The binder covers a mixed surface on a PTS EIIA type-2 domain-containing protein from a Phycisphaerae bacterium: a helix bearing nonpolar side chains and arginines, with neighbouring strands and loops. All structures and binding effects here are computed predictions, not laboratory measurements.

Target sequence: MLSEFLNPKLVQRLDPSPEINLFIRSVCQEVSVAVGLAETTLEQAFLARMRSGAVSTPEGVAFLHAVVVGAKQTVVGCCVMPKGLLLDYTNPPADIIFTLVGNSETPWQHVRLLARLSRIACDADTRKRIKNAANNDALLATLLEEDKRHG

Starting binder, a 94-residue minibinder: NKEEKIDKELKKVVKEFKKQFKEFKKRFKETKDKNPIFLFKLLLATVETILELVEEQDDHHGGDDDHRRRRRRYRRRLRRLSFRMQRFIDRNRR

Computed backbone of the complex, before any changes:
Amino acid sequence: MLSEFLNPKLVQRLDPSPEINLFIRSVCQEVSVAVGLAETTLEQAFLARMRSGAVSTPEGVAFLHAVVVGAKQTVVGCCVMPKGLLLDYTNPPADIIFTLVGNSETPWQHVRLLARLSRIACDADTRKRIKNAANNDALLATLLEEDKRHG
Amino acid sequence: NKEEKIDKELKKVVKEFKKQFKEFKKRFKETKDKNPIFLFKLLLATVETILELVEEQDDHHGGDDDHRRRRRRYRRRLRRLSFRMQRFIDRNRR
């Protein structure tokens, strides 16, 4: 279940949108504490994954994700950015950005979580409810509710 | 048994991809939402990367041909699901 992995400190509504490098750095700071890896290791893993292929969709969803050797646990986050953030040049800015760092001891869990997030993000009504969450607490509550609905 | 654990996890992944394909068909007919095809391709690429890492770590001596054959079969099934999803889009645009 998504609730097992969601980190409340990584569930944020951000308006105005941060600059992409500052956003990635702030995510790495929180993930570093949660998984026990250096911030630079995480940043390099995210950037490498972003360079290897598209991480966003035409519908405004993006995934900042990596499977990293040595991660002590799996971590999930979600940021809503009403003004959008451009993560790759082939898609419009994303206003929903999921964060997912995979535990190297259970790499298939990463695939299953990514698949679950993808299923949640497929539904246009679900995307609308996530985007309309008024604050961080509302966003967290909405994510948990949508996980149950699609579960 | 590490090899058995990998096969079980991959089987679960195949079940998840089949579930996503069914949901995709429903949503595409209702809304023409193409979002799932990009996400499905992302998932597939992630699975391919993980399988390569697992195979590189395999002790070759008995890297057990049955397990390797099963993993290849599951990989082919996942690729087939991806192609079927794309073909479904193409058919329903005409």

Each trial is compared with the reference, the best design so far. Swapped residues belong to the binder, and the partners they touch belong to the target.

The first trial makes E16→Q, P36→I and V47→L. E16 touches A115 and pairs with R119, P36 meets C122, and V47 meets W108 and V111. True or false: variant and reference bind about equally? False; predicted binding is worse. No reliable pose emerges, so contacts cannot explain the loss.

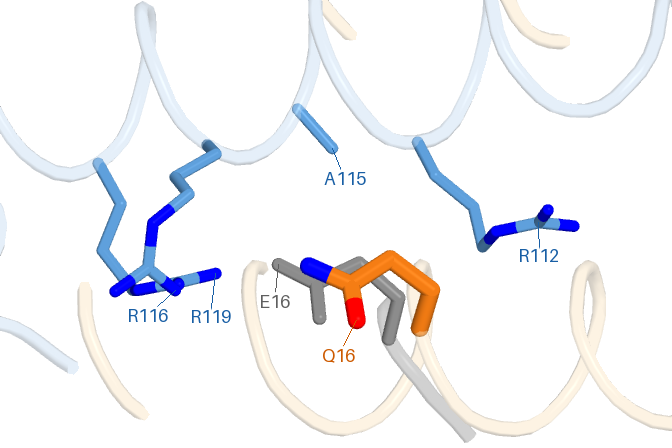
E16→Q laid onto the earlier pose near R112, A115 and R119, with the old side chain gray, the new one orange and target residues blue. In every panel, a dashed line is a polar contact in that particular model; a bond that most other predictions lack is treated as absent in the text.

K12 has no steady partner, E16 pairs with R119, and T46 grazes R49, H65, H110, V111 and L114. Would K12→R, E16→R and T46→Q give a firmer hold? No, the predicted hold is far weaker. The pose is uncertain, but R16 may repel target arginines, and Q46 may crowd its surroundings.

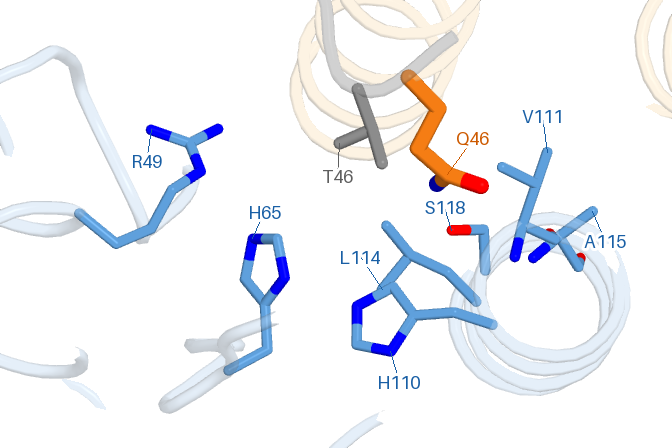
T46→Q laid onto the earlier pose near H65, H110, V111 and L114.

F17 brushes V111, while I50 rests on P107 and W108. What do F17→Y and I50→V do to complex formation? It is predicted to be essentially unaffected. Y17 still brushes V111, and V50 keeps both partners and adds V111, suggesting these similar side chains fill similar roles.

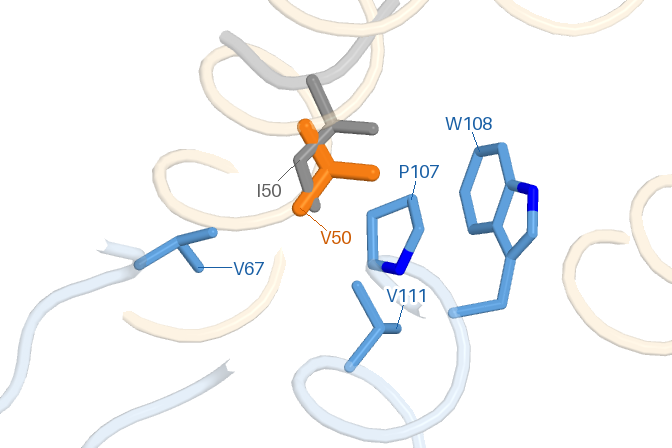
I50→V with V67, P107, W108 and V111.

E30 and T49 lack steady partners, while N35 hydrogen-bonds with E59 and the A121 backbone. Is binding preserved, improved or reduced by E30→R, N35→M and T49→N? Improved, the prediction says, and this becomes the reference. M35 lies against T57, E59, V61 and A121, N49 grazes target R49, and R30 stays free. Methionine's flexible, nonpolar chain may suit this patch, though no swap is tested alone.

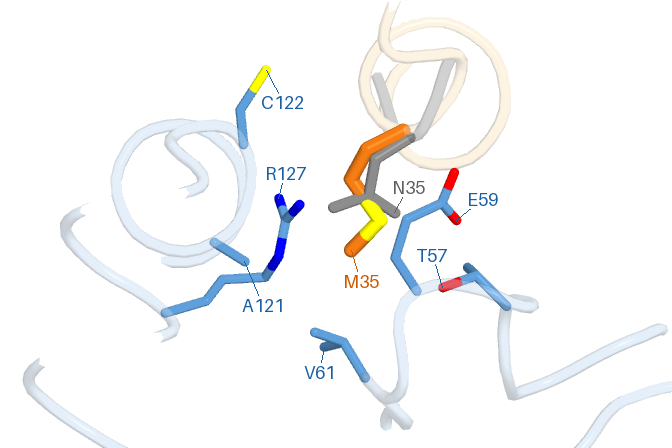
N35→M with T57, E59, V61 and A121.

L10 leans on W108, and E16 forms a salt bridge with R119. True or false: L10→A with E16→N boosts affinity? False; predicted affinity stays level. A10 still reaches W108, while N16 has no steady partner, so that salt bridge seems dispensable here.

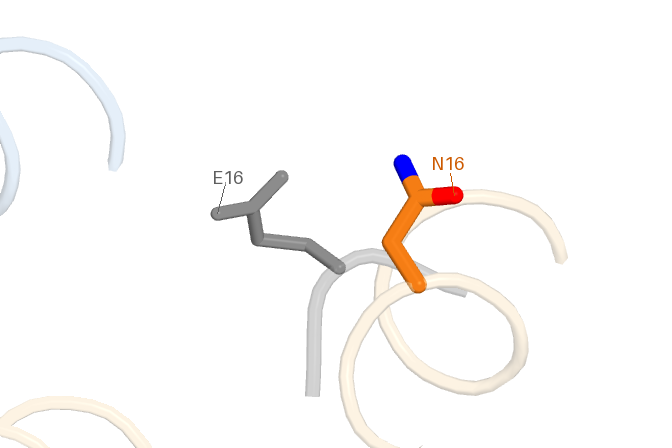
E16→N with the old binder laid onto the new pose and no target residue close enough to draw.

V13 contacts W108 and V111, and P36 contacts C122. May I ask whether V13→A and P36→V loosen the hold? No, the modelled hold becomes firmer, giving a new reference. A13 sits on P107 and W108, while V36 only skims C122. Binder E9 and K12 make new contacts with W108, perhaps because the smaller alanine lets their helix settle differently.

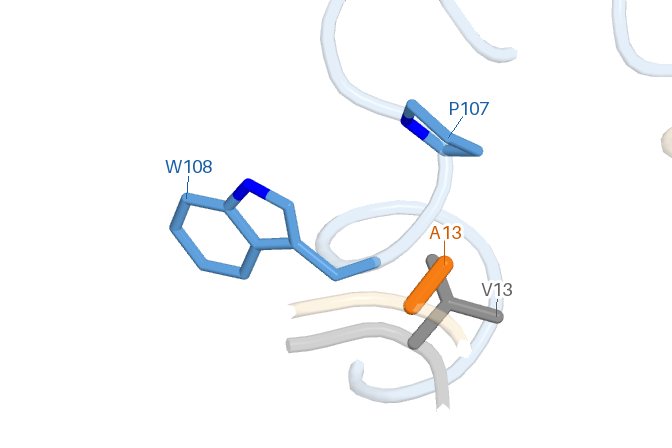
V13→A with P107 and W108, the old binder laid onto the new pose.

A13 touches P107 and W108, F24 touches A115, and I50 touches P107. After A13→E, F24→L and I50→S, binding is about equal: true or false? True, as computed. The pose shifts: E13 bonds with Q109 and R112, L24 meets S118 and R119, and S50 makes only glancing contacts. Gains may offset losses, which include the hydrogen bond from binder E9 to W108.

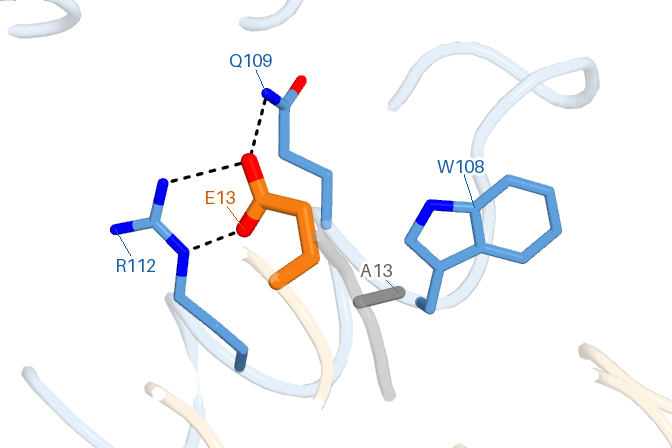
A13→E with W108, Q109 and R112, the old binder laid onto the new pose.

L39 presses on S118 and C122, and E48 grazes R49. Would the binder hold more firmly with L39→A and E48→W? Yes, far more firmly by prediction, and both swaps carry forward. A39 only brushes S118, W48 has no steady partner, and binder N49 gains a hydrogen bond to target R49. Trimming the leucine may relieve crowding, although the two swaps are not separated.

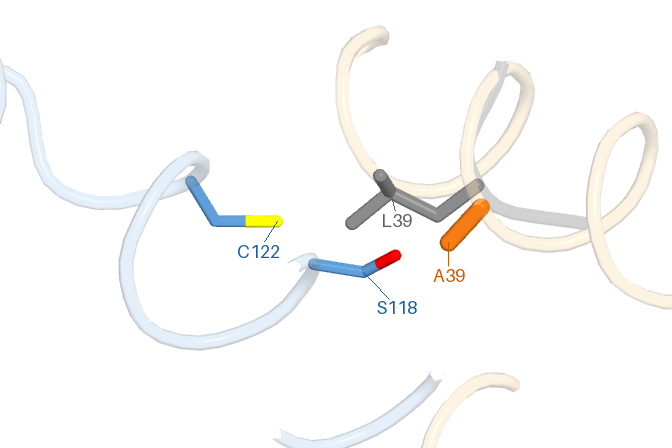
L39→A with S118 and C122.

E16 now contacts W108 and V111 and pairs with R112, F17 meets V111, and R27 skims R119 and C122. How do E16→D, F17→L and R27→K affect complex formation? It is predicted to be strongly disfavoured. L17 keeps V111 and K27 meets C122, but D16 retains only a touch on R112. Aspartate may be too short for the salt bridge in this pose.

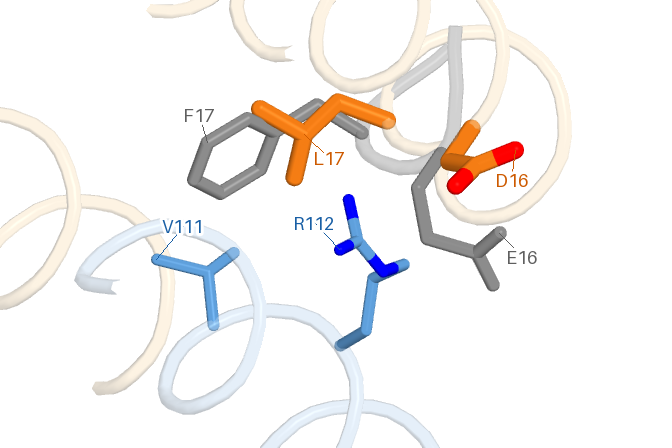
E16→D and F17→L with V111 and R112, the old binder laid onto the new pose.

F24 covers A115, S118 and R119, V36 skims C122, and F38 spans A54 through T57 plus F63. Do F24→M, V36→Y and F38→L preserve, improve or reduce binding? Predicted binding is reduced. Y36 rests on C122, but M24 keeps only A115 and L38 loses A54. The broad rings probably cover these surfaces better.

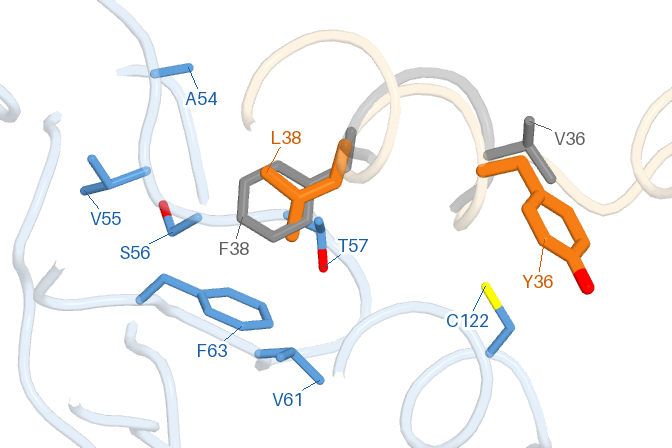
F38→L and V36→Y with A54 through T57, F63 and C122.

F17 touches V111, and F38 spreads over A54 through T57 and F63. True or false: F17→L with F38→T raises affinity? False; predicted affinity falls sharply. L17 loses V111, and T38 keeps only T57. Threonine is likely too small to replace the ring, though L17 may share the blame.

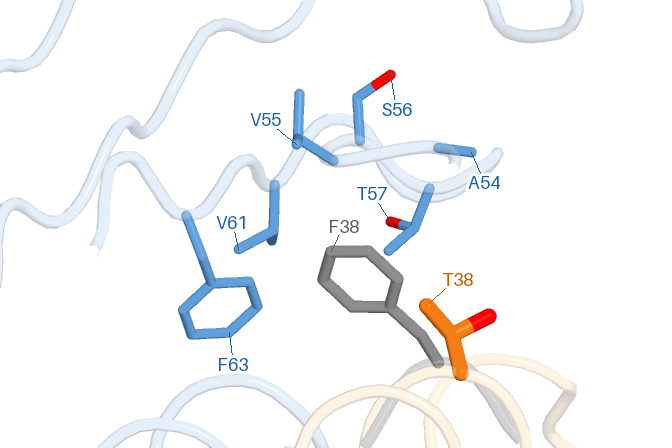
F38→T with A54 through T57 and F63.

E9 touches E105 and hydrogen-bonds to W108, while D33 lies near E59. Might E9→A and D33→N weaken the hold? No, the predicted hold is firmer, and this becomes the reference. A9 nestles against P107 and W108, and N33 hydrogen-bonds to the C122 backbone. Both swaps remove an acid from beside a target acid, plausibly easing repulsion.

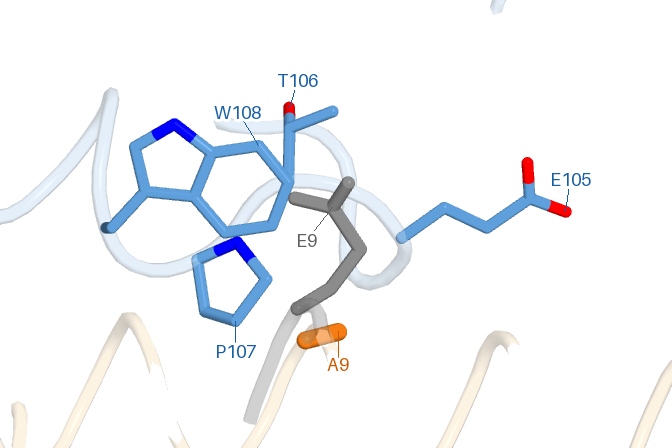
E9→A with E105, P107 and W108.

F17 rests on V111, and I50 on P107. Is it true that F17→V with I50→W leaves binding about equal? Yes, in the model. V17 keeps V111, while W50 touches P107 and hydrogen-bonds to the S104 backbone. Position 50 appears tolerant of size, and a ring at 17 seems optional.

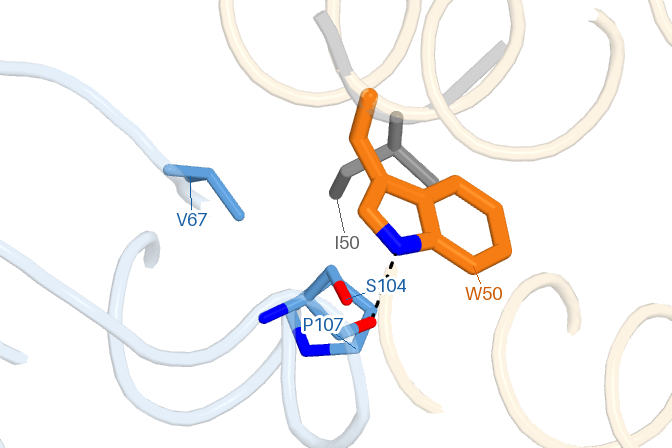
I50→W with V67, S104 and P107.

E23 pairs with R119, while W48 and S82 have no steady partners. Would E23→D, W48→D and S82→R tighten the hold? No, it is predicted to be about as firm as before. D23 loses the salt bridge, D48 grazes R49, and R82 stays free. Neither that bridge nor the tryptophan seems essential, which points toward A39 as the source of the earlier gain.

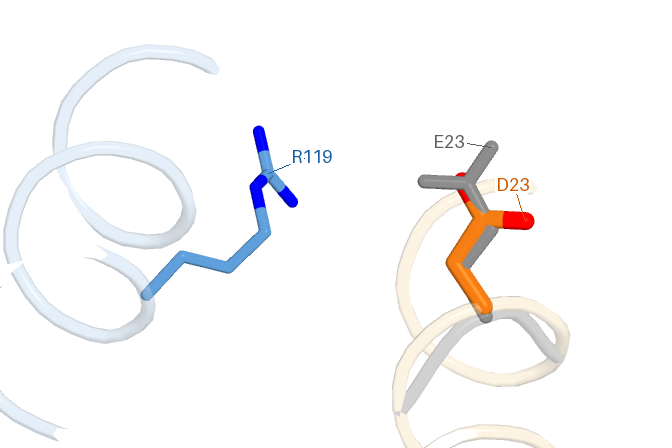
E23→D with R119.

N33 bonds to the C122 backbone, L42 sits against F63, H65 and L114, and E52 pairs with R49. What happens to complex formation with N33→M, L42→R and E52→Q? It is predicted to be heavily disfavoured. M33 and Q52 lose their partners, and R42 loses H65. Placing a charge against nonpolar F63 and L114 is probably costly, as may be the lost polar bonds.

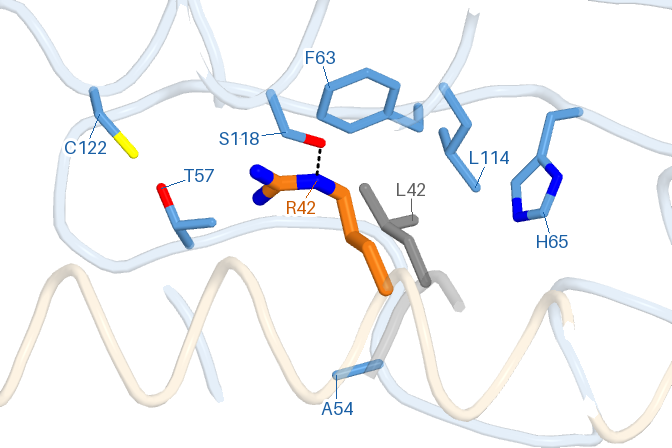
L42→R with F63, H65 and L114.

F17 meets V111, F38 covers A54 through T57 and F63, and E52 pairs with R49. Is binding preserved, improved or reduced after F17→I, F38→N and E52→W? Greatly reduced, by prediction. I17 keeps V111, but W52 has no steady partner. N38 touches T57 and P58 and hydrogen-bonds to E59, which seems a poor trade for the ring's broad contact.

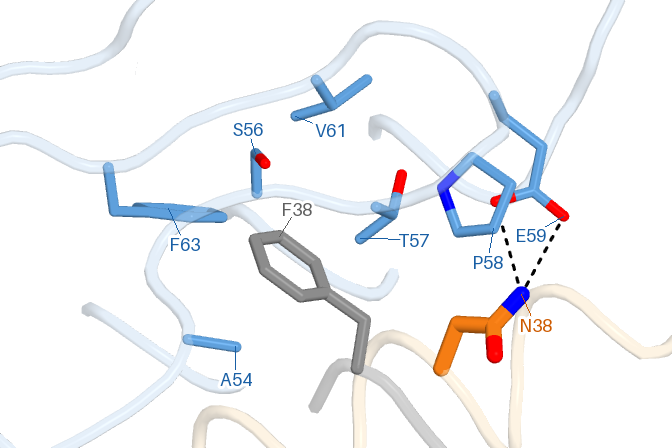
F38→N with T57, P58, E59 and F63.

The best design carries E9→A, V13→A, E30→R, D33→N, N35→M, P36→V, L39→A, E48→W and T49→N. It is predicted to bind far better than the start, with a confidently modelled interface.

Best sequence: NKEEKIDKALKKAVKEFKKQFKEFKKRFKRTKNKMVIFAFKLLLATVWNILELVEEQDDHHGGDDDHRRRRRRYRRRLRRLSFRMQRFIDRNRR

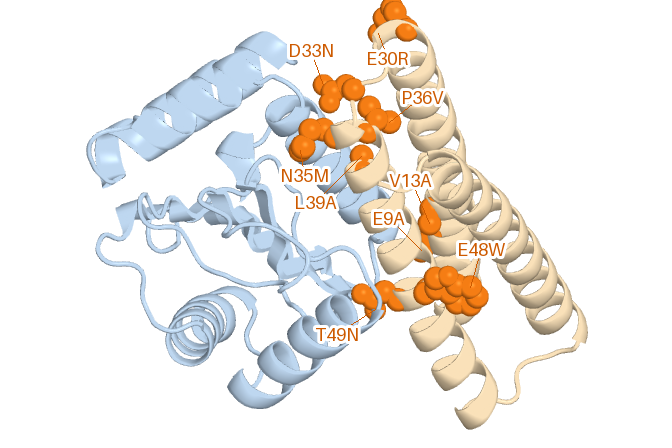
The final complex, with the target pale blue, the binder pale orange and changed side chains as orange spheres.

The predictions favor nonpolar coverage at the heart of this interface: binder F38 across target A54 through T57 and F63, L42 against F63, H65 and L114, and M35 by V61 and A121. F24 lies along the target helix, though leucine passes in a shifted pose. Small side chains suit binder positions 9 and 13 beside target P107 and W108, and position 39 beside S118. Among polar contacts, the models favor binder E16 at target R112, E52 at R49, and neutral N33 at the C122 backbone, while positions 23, 48 and 50 look forgiving.

Because the swaps come in groups, each preference is an inference. The predictions argue against shrinking F38, putting a charge at 42, placing arginine or aspartate at 16, and setting acids at 9 and 33 near the target's E105 and E59.